The target is an exosome protein from a Desulfurococcaceae archaeon.

Target sequence: MASSRETKRRRGVEISHIEVAAFCHATEDCFRVEESVRNVFPQELRKLIRINRVEKEGYYGNPISIITARISDERYAELITKHLAVSLGPLEKAVLKSTFDLRYDPKTGRFVVRFSKQDLLLGRLRITDSDDVVKVVFHLKSAKKRSDALNFFRNTGLIA

Starting minibinder sequence: MSEAERLLERALIYLSMGTQSAYEAFKKRKISRKTAIERIEEIYEDYLAILELLAGGITPEEYERFKEEMKKIKERIIRKVRSS

Predicted complex (target, then binder):
Amino acid sequence: MASSRETKRRRGVEISHIEVAAFCHATEDCFRVEESVRNVFPQELRKLIRINRVEKEGYYGNPISIITARISDERYAELITKHLAVSLGPLEKAVLKSTFDLRYDPKTGRFVVRFSKQDLLLGRLRITDSDDVVKVVFHLKSAKKRSDALNFFRNTGLIA
Amino acid sequence: MSEAERLLERALIYLSMGTQSAYEAFKKRKISRKTAIERIEEIYEDYLAILELLAGGITPEEYERFKEEMKKIKERIIRKVRSS
Repeated sequence: MASSRETKRRRGVEISHIEVAAFCHATEDCFRVEESVRNVFPQELRKLIRINRVEKEGYYGNPISIITARISDERYAELITKHLAVSLGPLEKAVLKSTFDLRYDPKTGRFVVRFSKQDLLLGRLRITDSDDVVKVVFHLKSAKKRSDALNFFRNTGLIA
Repeated sequence: MSEAERLLERALIYLSMGTQSAYEAFKKRKISRKTAIERIEEIYEDYLAILELLAGGITPEEYERFKEEMKKIKERIIRKVRSS
């Protein structure tokens, strides 16, 4: 941060909102899937964040639910990001750093992190690429270059 | 397989994906050859840091194997960057 006079009003890089989503398949207990989604959040926010369930029809007409949460409150987004940054181990942060270009889309400002649904239910944060994930999407605004976004997430501690 | 060994295998897979991603960015002319090599070397150093963190949970023989595996991946990708 080379200048700090009133950087908030100069529209520095910031999170506009966070989206969290997971599928609940017909054979799953959606209350447990919802618990996995809730475990993305620090304890003090878990009952304050509204979690929605949307019913959809899958490929063969089988029912599927989408468990979602959208966080547009700036303080809540900051607390969630700090919580994840404190909770991720060095290995997970190195994974996010090394695979940053696979997770960040500069055209949309979306940074996508996928956590193991099962590990989240146990209170563990493990990055995975399987089908059984809780997806967390950070929406950045005001990031002009890759380095702006990367530096932002390093400053939060989310990336090593 | 020990927990440390499992974690090191997973880290190897993901950090390897990161080296390939740097190479692909270079191939697409999104970054310079110099920048790609720098990122690949940084990923290797990051793996060594994880290896040191977890060294107490593996044998010296396993330690050298993991180190050599990641070094081979790094060297192979750097050769591809230099020869493109």

All structures and binding outcomes here were computed, and none was measured.

## Candidate 1: L53R

With L53R, in the binder's second helix, predicted affinity fell. Both leucine and arginine lay against the target's P90, but the binder's I50 lost its contact with target L91. A long, charged side chain probably suited this nonpolar patch less well than leucine.

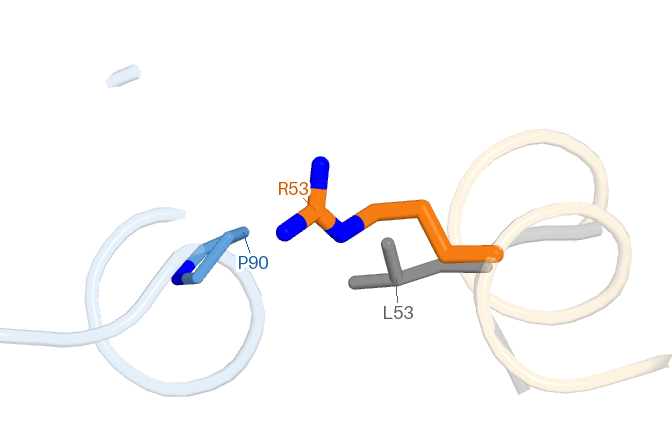
L53R beside target P90, with the old side chain in gray, the new one in orange and target residues in blue. In every panel, a dashed line is a polar contact in that particular model; the description keeps to bonds found in a majority of the models.

## Candidate 2: E42R

E42R, also in the second helix, made the modelled interaction much weaker. The glutamate had rested against target K97 and formed a salt bridge with it, whereas the arginine variant could not be placed reliably on the target. The likely cause was that attraction to the lysine had become repulsion.

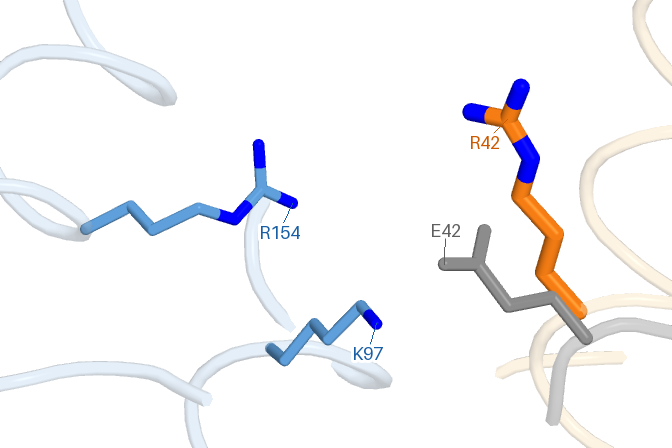
E42R with target K97 and R154.

## Candidate 3: A25L

The candidate carrying A25L in the first helix was predicted to bind more tightly. Alanine had made no consistent contact with the target, while the longer leucine reached target D101 and settled against it. The extra buried surface plausibly accounted for the gain. This candidate became the parent.

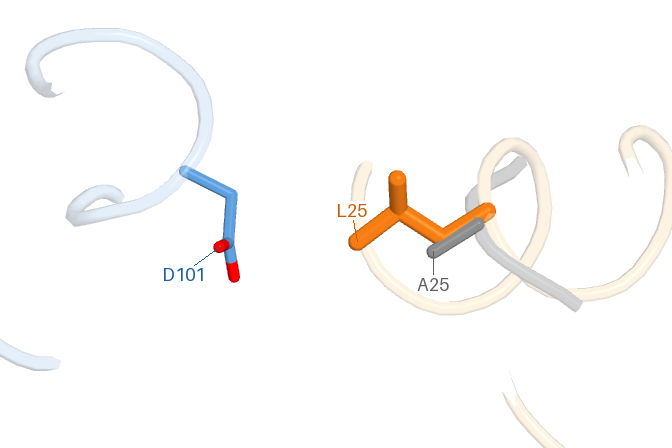
A25L with target D101.

## Candidate 4: S21A

S21A, in the first helix, lowered predicted affinity. Alanine touched target L102 just as serine had, though the distant salt bridge from binder E3 to target R126 disappeared. The serine hydroxyl may have mattered, but no hydrogen bond was seen that would confirm this.

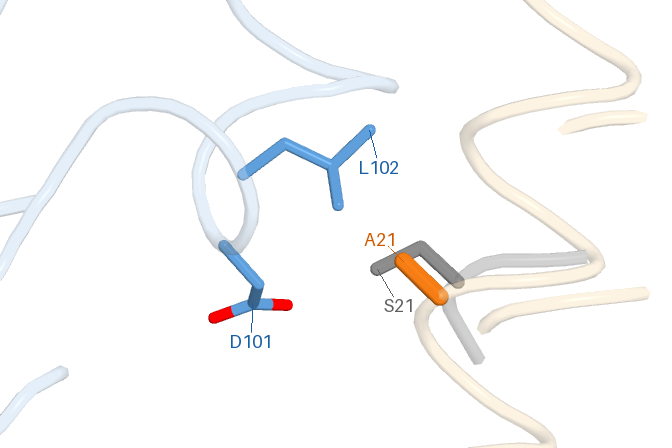
S21A with target D101 and L102.

## Candidate 5: R29G

The loop swap R29G left predicted affinity about the same, and the parent was kept. Neither residue steadily engaged the target. The bridge from binder E3 to target R126 vanished here too, so its loss alone seemed a poor explanation for the previous result.

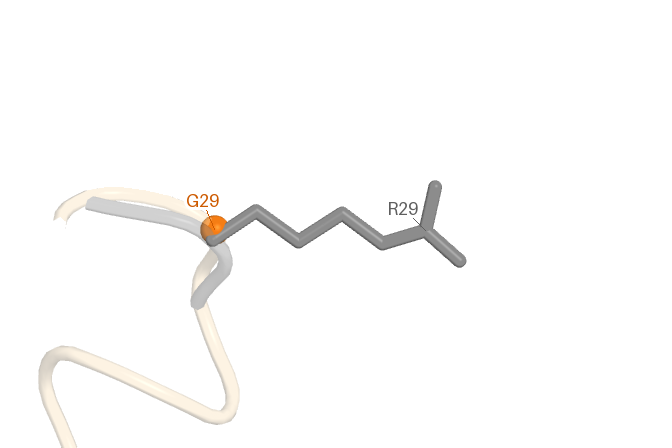
R29G, with no target residue near enough to draw.

## Candidate 6: E3L

The modelled interaction got weaker with E3L, near the start of the first helix. Glutamate had paired with target R126, whereas leucine found no lasting partner, and binder I50 also came away from target L91. Losing a negative charge near the arginine may have contributed, although the bridge itself had seemed dispensable with R29G.

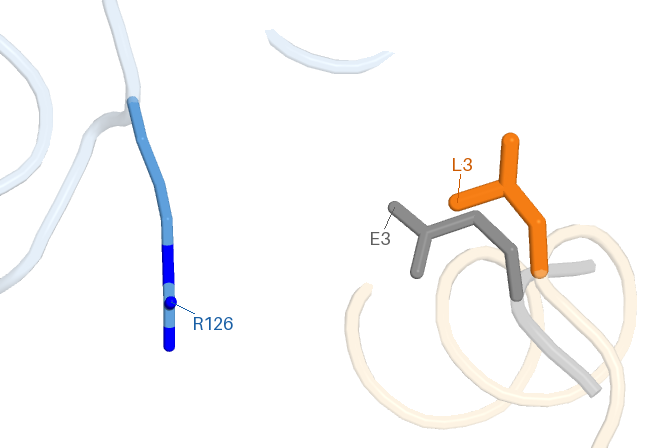
E3L with target R126.

## Candidate 7: L7Q

Predicted affinity rose with L7Q in the first helix. Glutamine lay against target L91 as leucine had, while binder M17 lost a contact with target L102. These contacts did not explain the gain, though an amide might have been better suited to a site near the charged target R126. The candidate became the parent, now carrying L7Q/A25L.

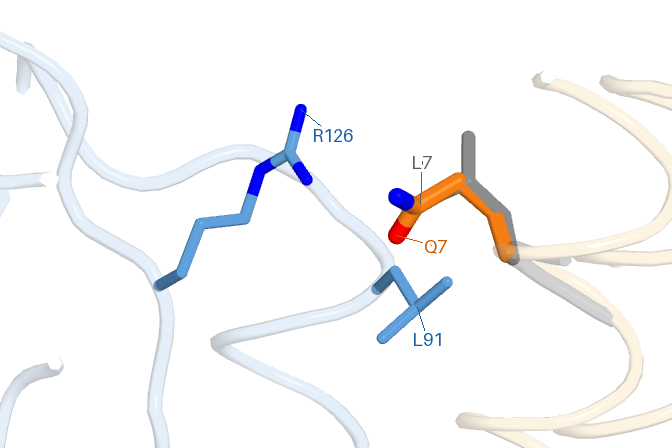
L7Q with target L91 and R126.

## Candidate 8: Y14F

Y14F, in the first helix, barely changed the modelled interaction and was not kept. Tyrosine had leaned on target V95 and hydrogen-bonded to the backbone of target D129. Phenylalanine gave up that bond but touched V95 and the target loop residues I127, T128 and D129. Elsewhere, binder M17 regained target L102 and binder L15 lost target A94. The ring appeared able to serve without its hydroxyl.

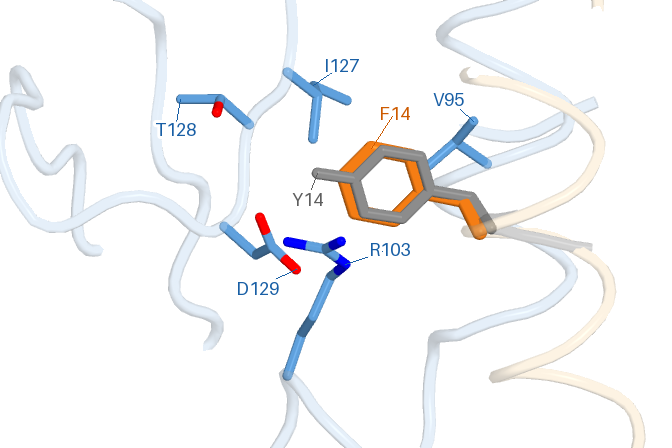
Y14F with target V95, R103 and the I127 to D129 loop.

## Candidate 9: S21F

With S21F, the binder was predicted to bind far more weakly. Phenylalanine touched target D101 as well as L102, which serine had already reached. The added contact was no benefit, perhaps because the bulky ring crowded a close approach between the helices.

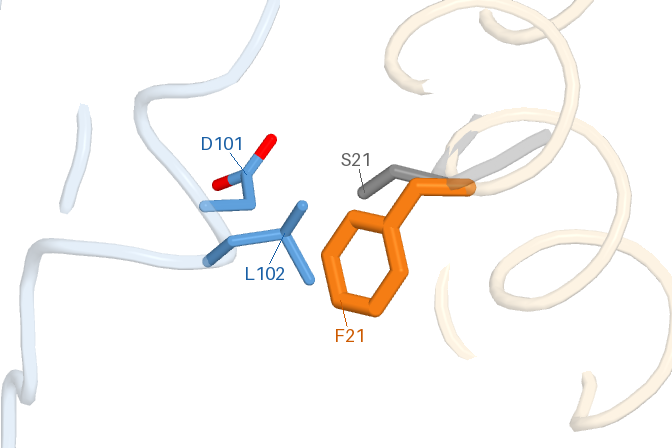
S21F with target D101 and L102.

## Candidate 10: L48M

Predicted affinity held roughly steady after L48M in the second helix. Neither side chain made regular contact with the target, so this conservative swap had little to act on. The parent stayed.

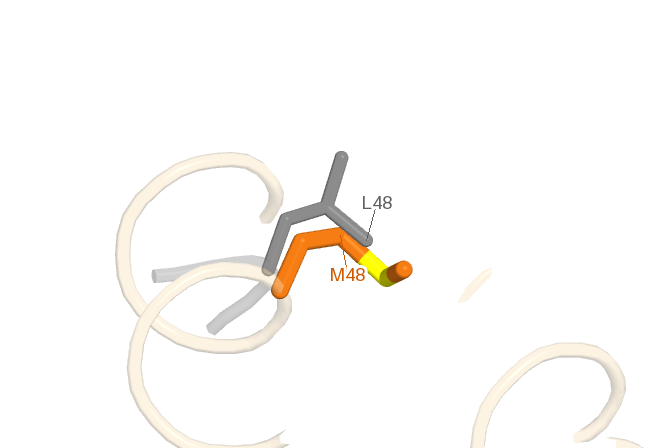
L48M, with no target residue within drawing range.

## Candidate 11: S21N

S21N made little difference to the modelled interaction and was not carried forward. Asparagine kept serine's contact with target L102, and binder M17 picked up target T99 and L102. Set beside alanine and phenylalanine, this suggested that the site preferred a compact, polar side chain.

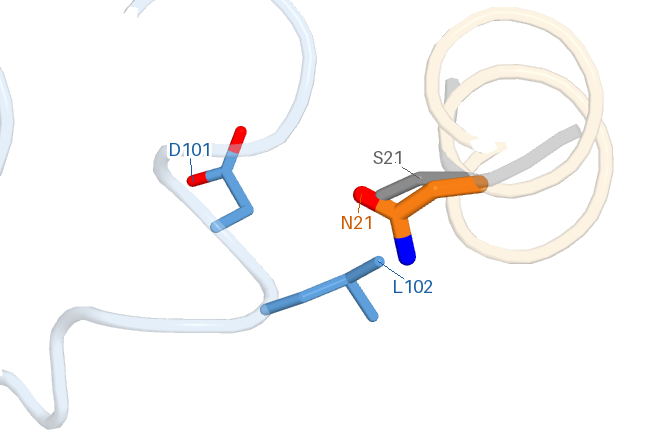
S21N with target D101 and L102.

## Candidate 12: S2E

S2E, at the binder's N-terminal end, left predicted affinity essentially unchanged. The new negative charge found no stable partner on the target, and serine had had none either. The swap was dropped.

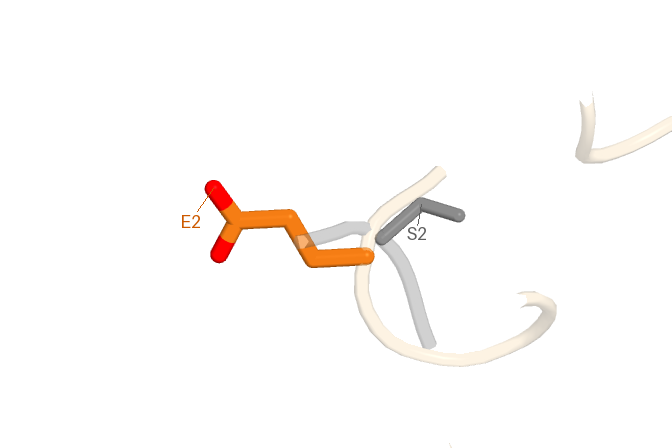
S2E, with no target residue close enough to show.

## Candidate 13: S21E

Predicted affinity fell with S21E. Glutamate still touched target L102, so no lost contact accounted for the decline. It was longer than serine or asparagine and brought a negative charge near target D101 and the nonpolar L102, either of which could have been unfavorable.

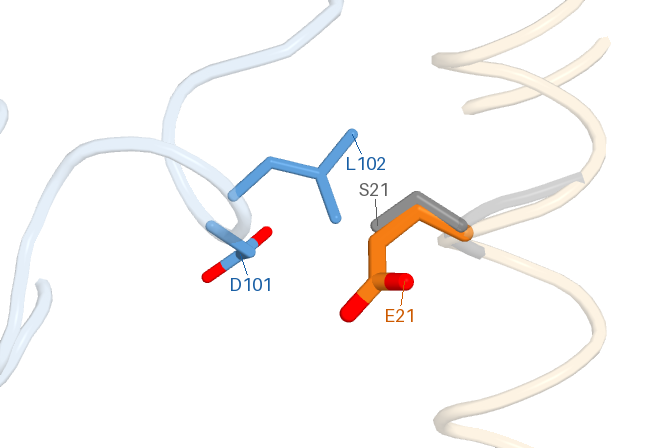
S21E with target D101 and L102.

## Candidate 14: R39E

After R39E in the second helix, the candidate was predicted to bind about as tightly as the parent, which stayed. Arginine had formed a salt bridge with target D101 while sitting near the positive target R146. Glutamate reversed this, pairing with R146 and facing the like charge of D101, so the effects probably cancelled. Binder Y14 also gained a hydrogen bond to target D129, and binder M17 and I31 met target L102 and R146, respectively.

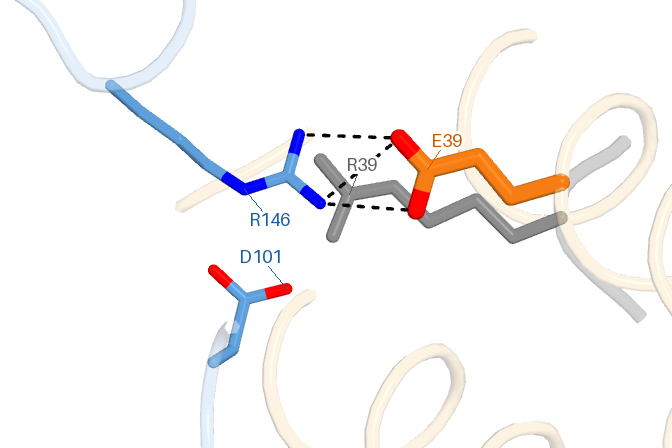
R39E with target D101 and R146.

## Candidate 15: L25K

The modelled interaction was about as strong with L25K as without it, and leucine was retained. Lysine preserved the contact with target D101 and added a salt bridge to it, but also came near target R146. Binder M17 again reached target L102. As at position 39, repulsion may have offset the new attraction.

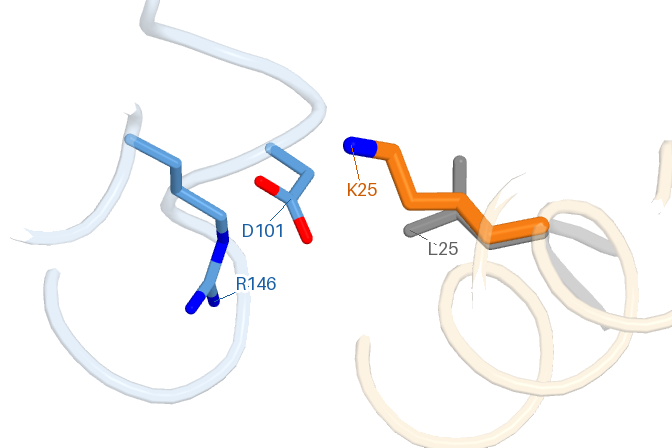
L25K with target D101 and R146.

## Candidate 16: R39W

R39W had no clear effect on predicted affinity and was not adopted. Tryptophan gave up both the bridge to target D101 and the like-charge encounter with R146, lying instead against target K97 and L150. Binder Y14 added a hydrogen bond to target D129, M17 touched target L102, and L15 left target A94. Position 39 thus seemed to tolerate very different chemistries.

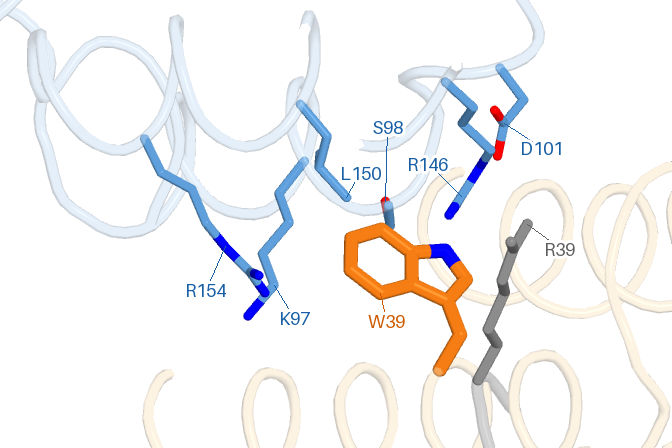
R39W with target K97, S98, D101, R146, L150 and R154.

## Candidate 17: Y14A

Y14A caused a large fall in predicted affinity. Alanine only grazed target V95 and T99, and the hydrogen bond to the target D129 backbone was gone. Binder A11 and L15 also lost target L91 and A94, respectively. New contacts from binder M17, R39 and D46 to target L102, R146 and S98, in that order, did not compensate. Since phenylalanine had been tolerated, the missing ring was the likeliest cause.

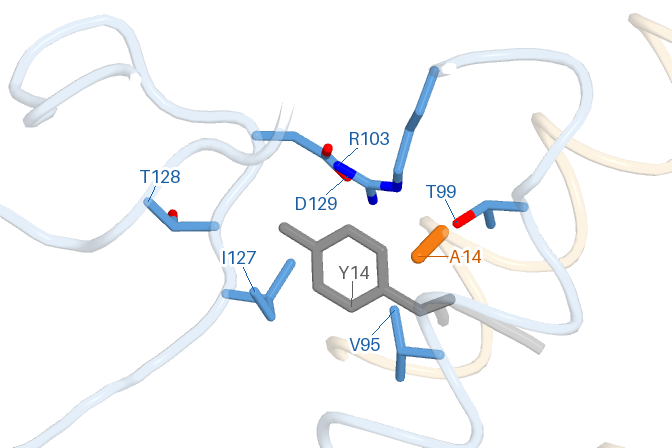
Y14A with target V95, T99, R103 and the I127 to D129 loop.

## The final design

The best design carried L7Q/A25L and was predicted to bind much more tightly than the start, with a confidently modelled interface.

Final sequence: MSEAERQLERALIYLSMGTQSAYELFKKRKISRKTAIERIEEIYEDYLAILELLAGGITPEEYERFKEEMKKIKERIIRKVRSS

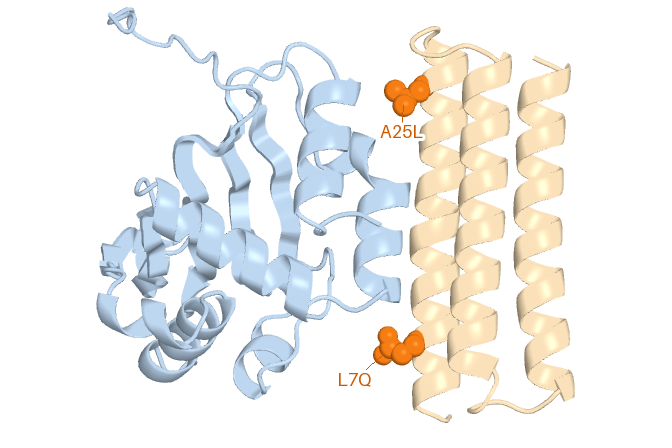
The final complex, with the target in pale blue, the binder in pale orange and the changed side chains Q7 and L25 as orange spheres.

## What this target wants

The predictions favored two binder helices covering the target's P90 to L102 stretch and reaching its R126 to D129 loop. The clearest needs were an aromatic ring at binder position 14, against target V95, and glutamate at 42, paired with target K97 and, in the final design, R154. Position 21 did best with a small, neutral, polar residue, either serine or asparagine. Position 25 benefited from a side chain long enough to reach target D101, such as leucine or lysine. Glutamine outperformed leucine at 7, glutamate outperformed leucine at 3, and leucine outperformed arginine at 53.

Binder A11, L15, I43 and I50 lined the target helix, while R10 and D46 formed salt bridges with target E92 and K97. None of these was swapped, so their importance remained untested.

The predictions argued against removing the ring at 14, placing arginine at 42, or putting alanine, phenylalanine or glutamate at 21. Charge swaps between target D101 and R146 brought no net gain, and neither did swaps at 2, 29 and 48, which lacked steady contact with the target.